Client: A phenylalanine on one of the target's helices sits amid the binder's loops. The target is an XRE family transcriptional regulator from Ktedonobacterales, possibly just one domain, and the binder is a nanobody.

Target: MPRLRLRVKEVSQEKGVSIMMLSRKSYLALNTIRSIYHNPYRRVGTDTLQKLAKALEVSIFDLMEEVPDEEPGEKK

Starting nanobody: QVKLEESGGGLVQAGGSLRLSCAASGRTSSIDAMGWFRQTPGKERELVAAIFLLTGFTHYADSVKGRFTISRDNAKSTVYLQMNSLKPEDTAVYYCAAKRPPRYFDYWGPGTQVTVSS

Here is the predicted structure of the unmutated complex.
């Protein structure tokens, strides 16, 4: 089944925002952000996504990408 | 790359409805989301509604929740915005946009004017 993958780590790196600075700007605990960095498929509420998006100055759709399912015959 | 063509804009009385369409052509397999932004003179474009094309995940601006519905027809590479209970504040140029992972929304249609009279 297709899944949504969070790009929070990648966007933070692109913007030059450290994990500590992201925690401050988003008002989210550092452990929450570490969990998202470690597992980009982690389910995250819309409010958390909006806080991250505001802190990184992007849309919530920019923090996400759609990953299609693997089908028979695809490389892996 | 990807070309976006909007239709369905126009003039409508407050309380009325419009349905916007946006057809994508070109390398549409490279896009994972489509949506609608709107802009009034002197303001930045704001996201109105967007949808991820495979999962169907949607997000709406607070100002349009309950009144606007985004939907998709993947066979036609087309998204729709059903706009109900229109208000004069909804008057804007509406732009279709598409997103390629891992990028921002970077494909844009030419825009269609929506005008809501009181």
């Amino acid at each position: 089944m297709p899944r949504l993958r969070l790009r929070v780590k990648e966007v933070s790196q692109e913007k030059g925002v450290s994990i500590m600075m992201l925690s401050r700007k988003s008002y989210l605990a550092l452990n929450t952000i570490r969990s998202i960095y470690h597992n980009p498929y982690r389910r995250v509420g819309t409010d958390t996504l909006q806080k991250l998006a505001k802190a990184l100055e992007v849309s919530i759709f920019d923090l996400m990408e759609e990953v299609p399912d693997e089908e028979p015959g695809e490389k892996k | 790359q990807v070309k976006l063509e909007e239709s369905g804009g126009g003039l409508v009385q407050a309380g009325g409805s419009l349905r916007l369409s946006c057809a994508a052509s070109g390398r549409t397999s490279s896009i994972d989301a489509m949506g609608w932004f709107r802009q009034t003179p002197g303001k930045e474009r704001e996201l109105v509604a967007a949808i991820f094309l495979l999962t169907g995940f949607t997000h709406y601006a607070d100002s349009v929740k309950g009144r606007f519905t985004i939907s998709r027809d993947n066979a036609k590479s087309t998204v729709y915005l059903q706009m109900n209970s229109l208000k004069p504040e909804d008057t804007a140029v509406y732009y279709c946009a598409a997103k390629r992972p891992p990028r921002y929304f970077d494909y844009w249609g030419p825009g269609t004017q929506v005008t809501v009279s009181s």

Consultant: That is target F61, numbering each chain sequentially rather than by an antibody scheme. Binder A33, A50, F52, F57, H59, K99 and F105 surround it. All structures and binding effects here are model predictions, not experimental findings. Each variant is compared with the baseline, the best design so far.

Client: What does binder L54N do?

Consultant: L54, in CDR2, lies against target P2 and E66, and its backbone hydrogen-bonds to E66. The variant ranks about the same and is not kept. Asparagine adds a hydrogen bond to E66 but loses the packing there, perhaps an even trade.

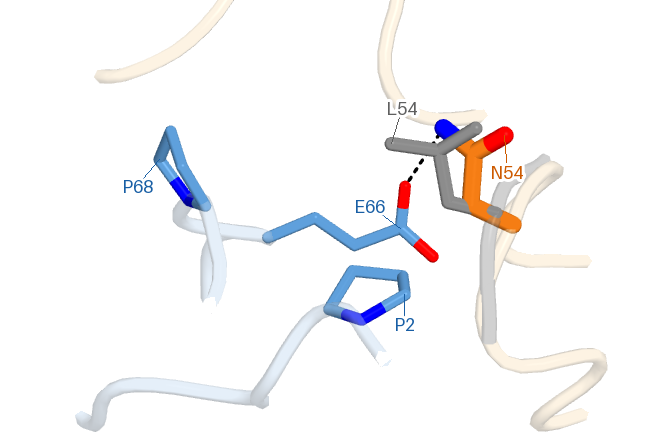
L54N near target P2, E66 and P68, with the old side chain gray, the new one orange and target residues blue. The close-ups each come from a single predicted structure, whose polar contacts are dashed; the text goes by what most predictions agree on, which may be fewer bonds.

Client: And G56Y, in the same loop?

Consultant: G56 only grazes target E66. Predicted binding is essentially unchanged, so glycine stays. Tyrosine also makes scant contact, suggesting its ring finds little to rest on.

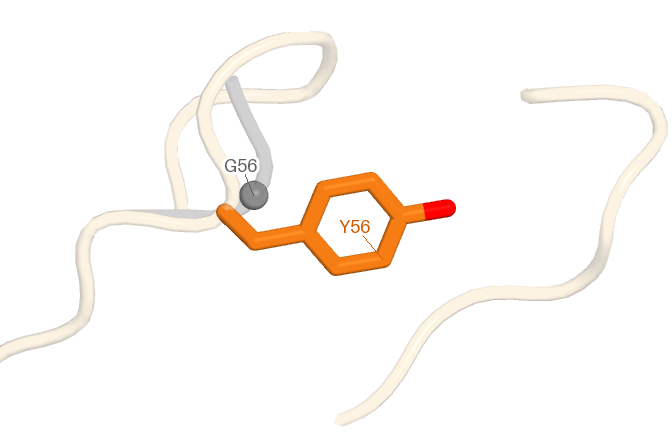
G56Y, with no target residue close enough to draw.

Client: What about P102M in CDR3?

Consultant: P102 rests on target R7 and hydrogen-bonds to it through the backbone. The substitution is computed to be strongly favorable and enters the baseline. The backbone of M102 bonds to both R7 and target E65, while binder F105 gains a backbone hydrogen bond to target D62. Proline lacks a backbone NH, so freeing that donor probably matters more than methionine's side chain.

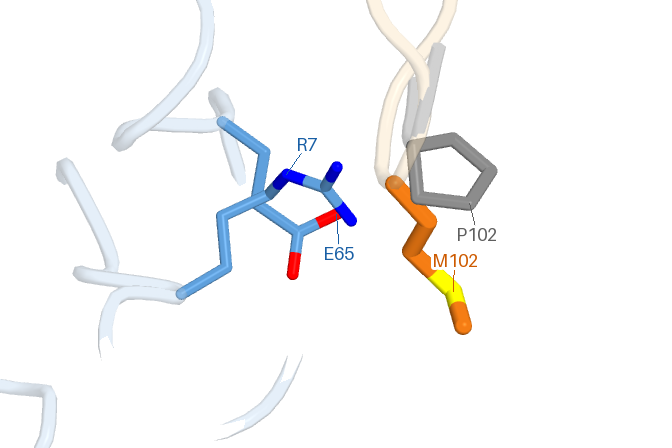
P102M beside target R7 and E65.

Client: How does D32Y fare in CDR1?

Consultant: D32 touches target E66 and hydrogen-bonds to its backbone. With tyrosine, the nanobody is far less likely to bind, by the model. No reliable placement emerges, so there are no new contacts to read. The ring may be too large for a spot that suits a short hydrogen-bond acceptor.

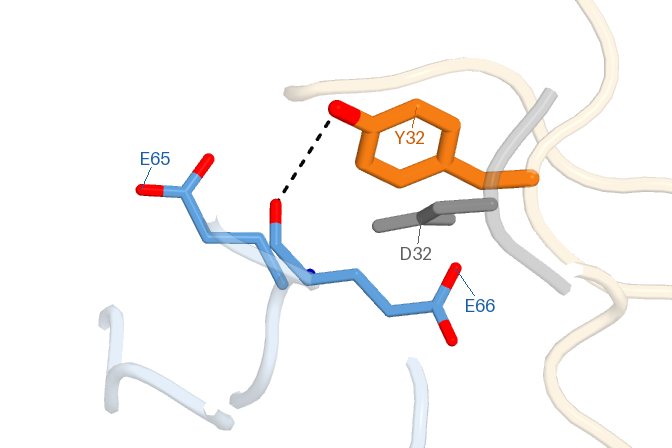
D32Y beside target E65 and E66.

Client: What happens with F57L?

Consultant: This CDR2 phenylalanine covers target L4, F61 and M64. The variant ranks worse and is dropped. Leucine still reaches L4 and F61 but misses M64, and binder T55 loses contact with L4. Its branched shape may fit this hydrophobic patch less well.

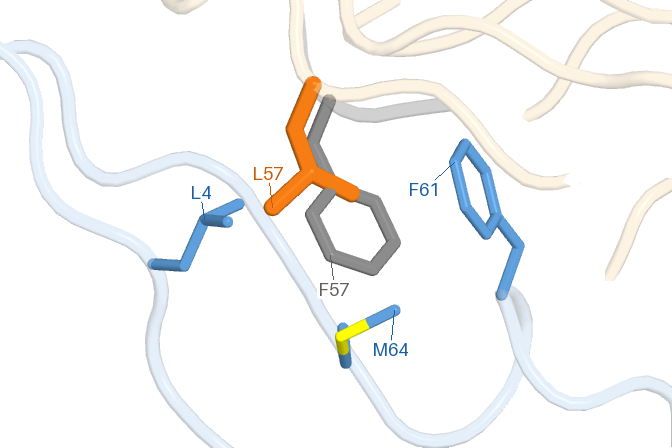
F57L with target L4, F61 and M64.

Client: K99R keeps a positive charge in CDR3. How does it rank?

Consultant: K99 lies along target F61 and hydrogen-bonds to the backbone of M64. Arginine makes a much poorer predicted binder, with no dependable pose, so lysine stays. The broad guanidinium group may not fit where lysine's small amine does.

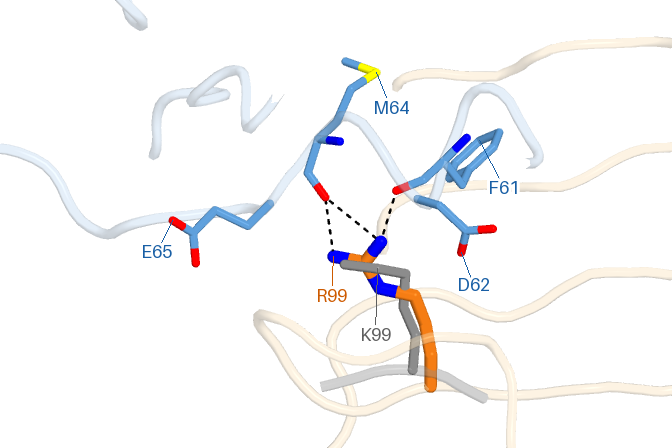
K99R among target F61, D62, M64 and E65.

Client: And T55V in CDR2?

Consultant: T55 contacts target P2, L4 and E66, bonding to E66 through both backbone and side chain. Valine ranks better and joins M102 in the baseline. It gives up the side-chain hydrogen bond, keeps the rest and also meets target R3. A methyl in place of the hydroxyl plausibly suits the nonpolar surroundings of P2 and L4.

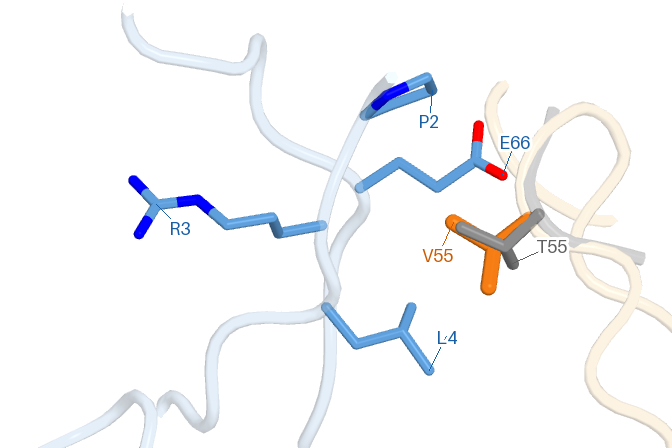
T55V with target P2, R3, L4 and E66.

Client: What comes of A33V/F57V/Y104N together?

Consultant: A33 touches target F61, and F57 spans L4, F61 and M64. Y104, in CDR3, lies against target V11, V58 and D62 and hydrogen-bonds to E14. The combination is computed to be strongly unfavorable and is discarded. The model cannot place it with confidence. Crowding at F61 or the loss of aromatic rings could be responsible, but no single substitution can be blamed.

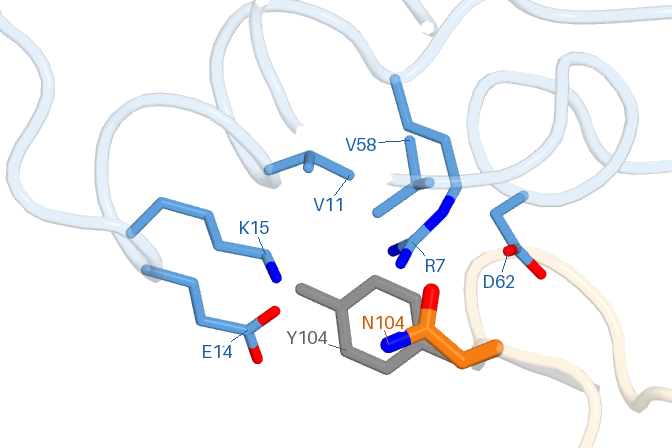
Y104N, with the variant laid onto the earlier design's pose, near target R7, V11, E14, K15, V58 and D62.

Client: What about R103Y in CDR3?

Consultant: R103 only brushes target R7 and D62. The ranking holds level, and arginine stays. Tyrosine is just as peripheral, so this side chain seems to contribute little.

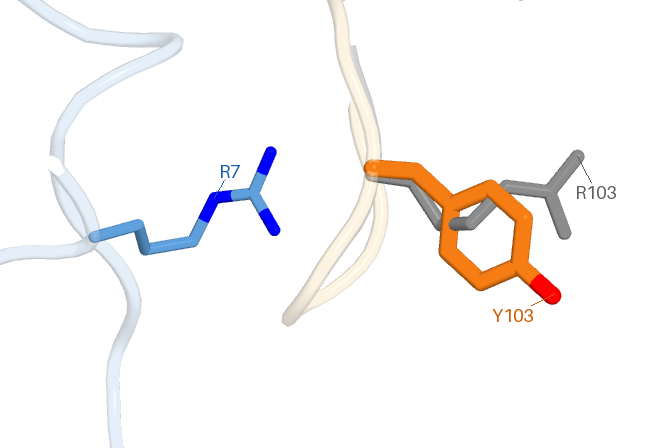
R103Y near target R7.

Client: How does L54N do on the baseline carrying V55 and M102?

Consultant: L54 still sits against target P2 and E66, with its backbone bond to E66. This time the variant is a better predicted binder, and it becomes the baseline. Asparagine adds its hydrogen bond to E66 while retaining the packing. It may replace the bond lost with threonine 55, which would explain why the same substitution was neutral earlier.

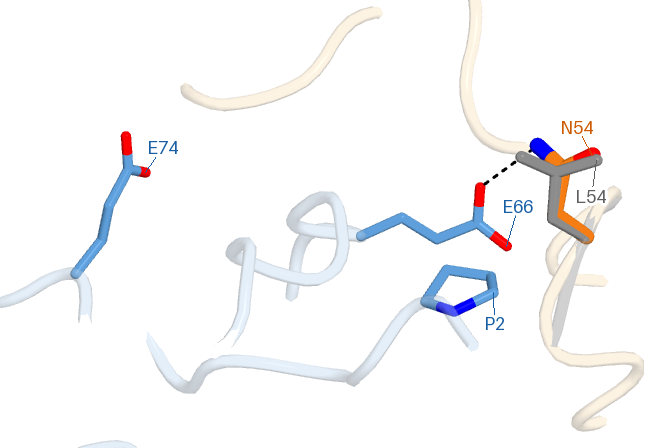
L54N with target P2, E66 and E74.

Client: And the combination V55I/K99Y/M102I?

Consultant: V55 contacts target P2, R3, L4 and E66. K99 engages F61 and the M64 backbone, and the backbone of M102 bonds to R7 and E65. The variant ranks far worse, has no credible pose and is set aside. Losing lysine is a reasonable suspect given K99R, but either isoleucine could contribute.

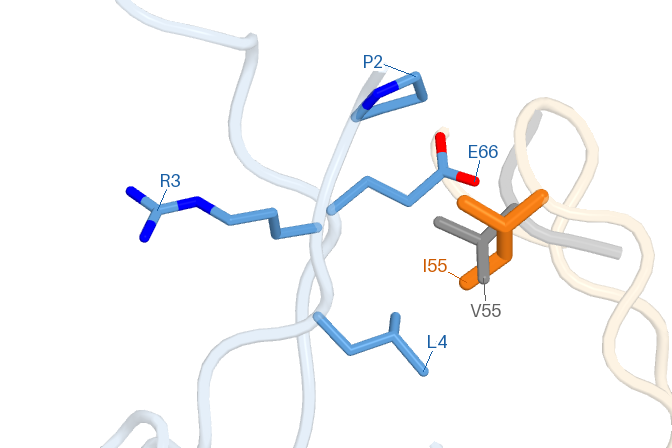
V55I, with the variant laid onto the earlier design's pose, near target P2, R3, L4 and E66.

Client: What does R103Y do now that N54 is present?

Consultant: R103 remains at the fringe of target R7 and D62. The substitution is computed to be neutral again and is not adopted. Tyrosine makes no firmer contact than before.

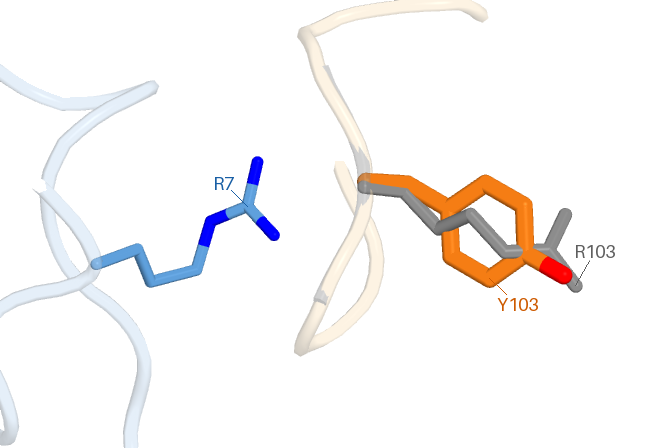
R103Y beside target R7.

Client: What about its neighbor, with Y104L?

Consultant: Y104 reaches target V11, V58 and D62 and hydrogen-bonds to E14. By the model, the leucine variant is less likely to bind, so tyrosine stays. Only the D62 contact survives. Leucine has no hydroxyl for E14 and is probably too short to reach the valines.

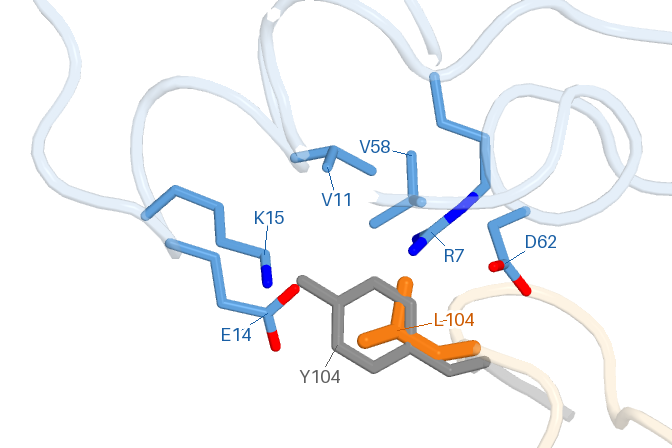
Y104L among target R7, V11, E14, K15, V58 and D62.

Client: How does D32S rank?

Consultant: D32 holds target E66 through packing and a hydrogen bond to its backbone. Serine ranks far worse and is not kept. It hardly reaches E66, and CDR3 changes too: K99 loses its bond to target M64, Y104 leaves V11, and M102 merely packs against E65 instead of bonding to it. With both a larger and a smaller residue faring badly, aspartate's reach and charge may help organize the neighboring loop.

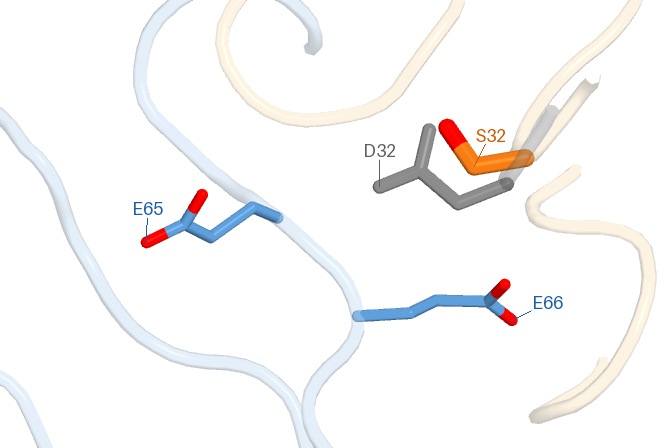
D32S beside target E65 and E66.

Client: And F57S?

Consultant: F57 still covers target L4, F61 and M64. The variant is a comparable predicted binder, and the baseline stands. Serine only skims L4 and F61, while binder Y104 gains packing on target E14. The contacts do not explain why serine is tolerated when leucine was not, but the ring appears dispensable here.

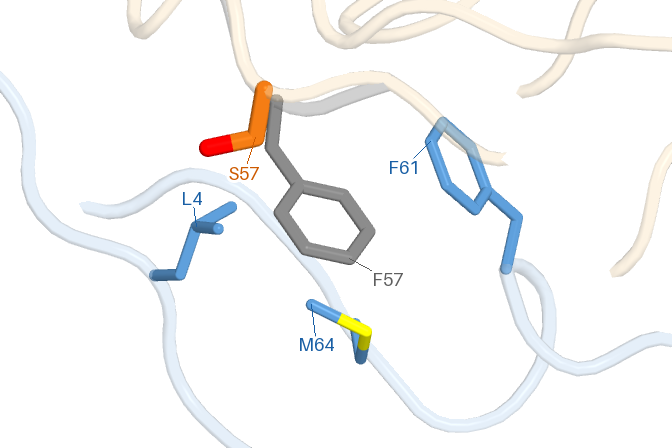
F57S with target L4, F61 and M64.

Client: What does Y104W do?

Consultant: The tyrosine lies against target V11, V58 and D62, with its hydrogen bond to E14. Tryptophan is computed to be very unfavorable, so Y104 remains. No convincing pose is found. Taken with leucine, this suggests a site that needs tyrosine's shape and hydroxyl, not simply hydrophobic bulk.

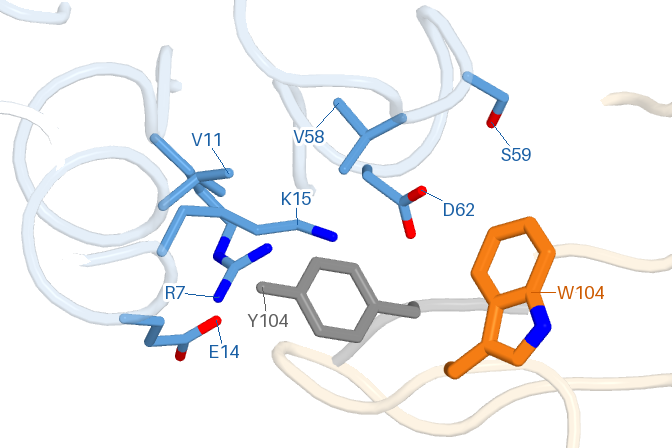
Y104W among target R7, V11, E14, K15, V58, S59 and D62.

Client: What about N54R?

Consultant: N54 touches target P2 and E66, bonding to E66 through backbone and side chain. Arginine ranks about equally, and asparagine stays. A salt bridge to E66 replaces the side-chain hydrogen bond. Either polar partner seems adequate, perhaps because water weakens the benefit of pairing charges.

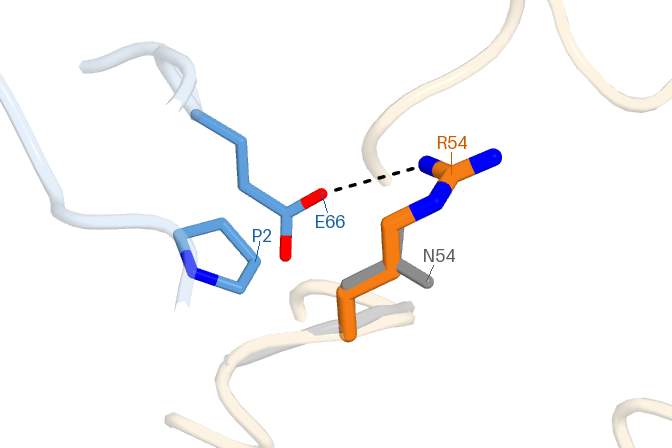
N54R beside target P2 and E66.

Client: And P101S/M102G/R103Y in CDR3?

Consultant: P101 makes only glancing contact with target E65 and E66, the M102 backbone bonds to R7 and E65, and R103 brushes R7 and D62. The variant is more likely to bind, by the model, and becomes the baseline. S101 hydrogen-bonds to E65 and to the backbone of E66, G102 keeps the backbone bonds, and Y103 stays peripheral. Serine's new bonds are a plausible cause, and R103Y alone was neutral, but the serine and glycine effects cannot be separated.

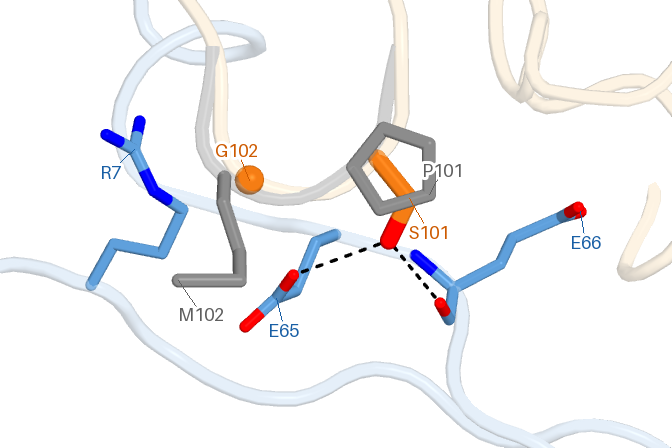
M102G and P101S with target R7, E65 and E66.

Client: Which design is best overall?

Consultant: That last variant, which carries L54N/T55V/P101S/P102G/R103Y relative to the start. It is a far better predicted binder than the starting nanobody, and its modelled interface is confident.

Final nanobody: QVKLEESGGGLVQAGGSLRLSCAASGRTSSIDAMGWFRQTPGKERELVAAIFLNVGFTHYADSVKGRFTISRDNAKSTVYLQMNSLKPEDTAVYYCAAKRSGYYFDYWGPGTQVTVSS

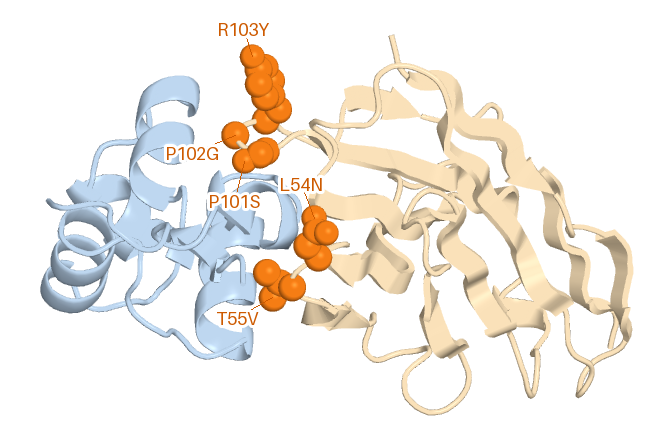
The final complex, with the target pale blue, the binder pale orange and side chains that differ from the start as orange spheres.

Client: So what does this target want from a binder?

Consultant: The predictions favor a largely nonpolar cradle for target F61, with hydrogen bonds along its M64 to E66 strand. Binder A33, A50, F52, H59 and F105 line that cradle throughout, though none is varied alone. Phenylalanine at 57 covers the adjoining patch, where serine is tolerated and leucine is unfavorable.

The most sensitive binder positions call for aspartate at 32 and lysine at 99, both bonding to target backbone, and tyrosine at 104, reaching E14. The model also prefers valine at 55 near target P2 and L4, paired with a polar partner for E66 at 54. Position 102 appears to need a free backbone NH for E65, and the best design pairs glycine there with serine at 101.

By these predictions, avoid proline at 102 and resizing the side chains at 32, 99 or 104, even when the charge or aromatic character is preserved. Expect little from tyrosine at 56 or 103, where it scarcely meets the target.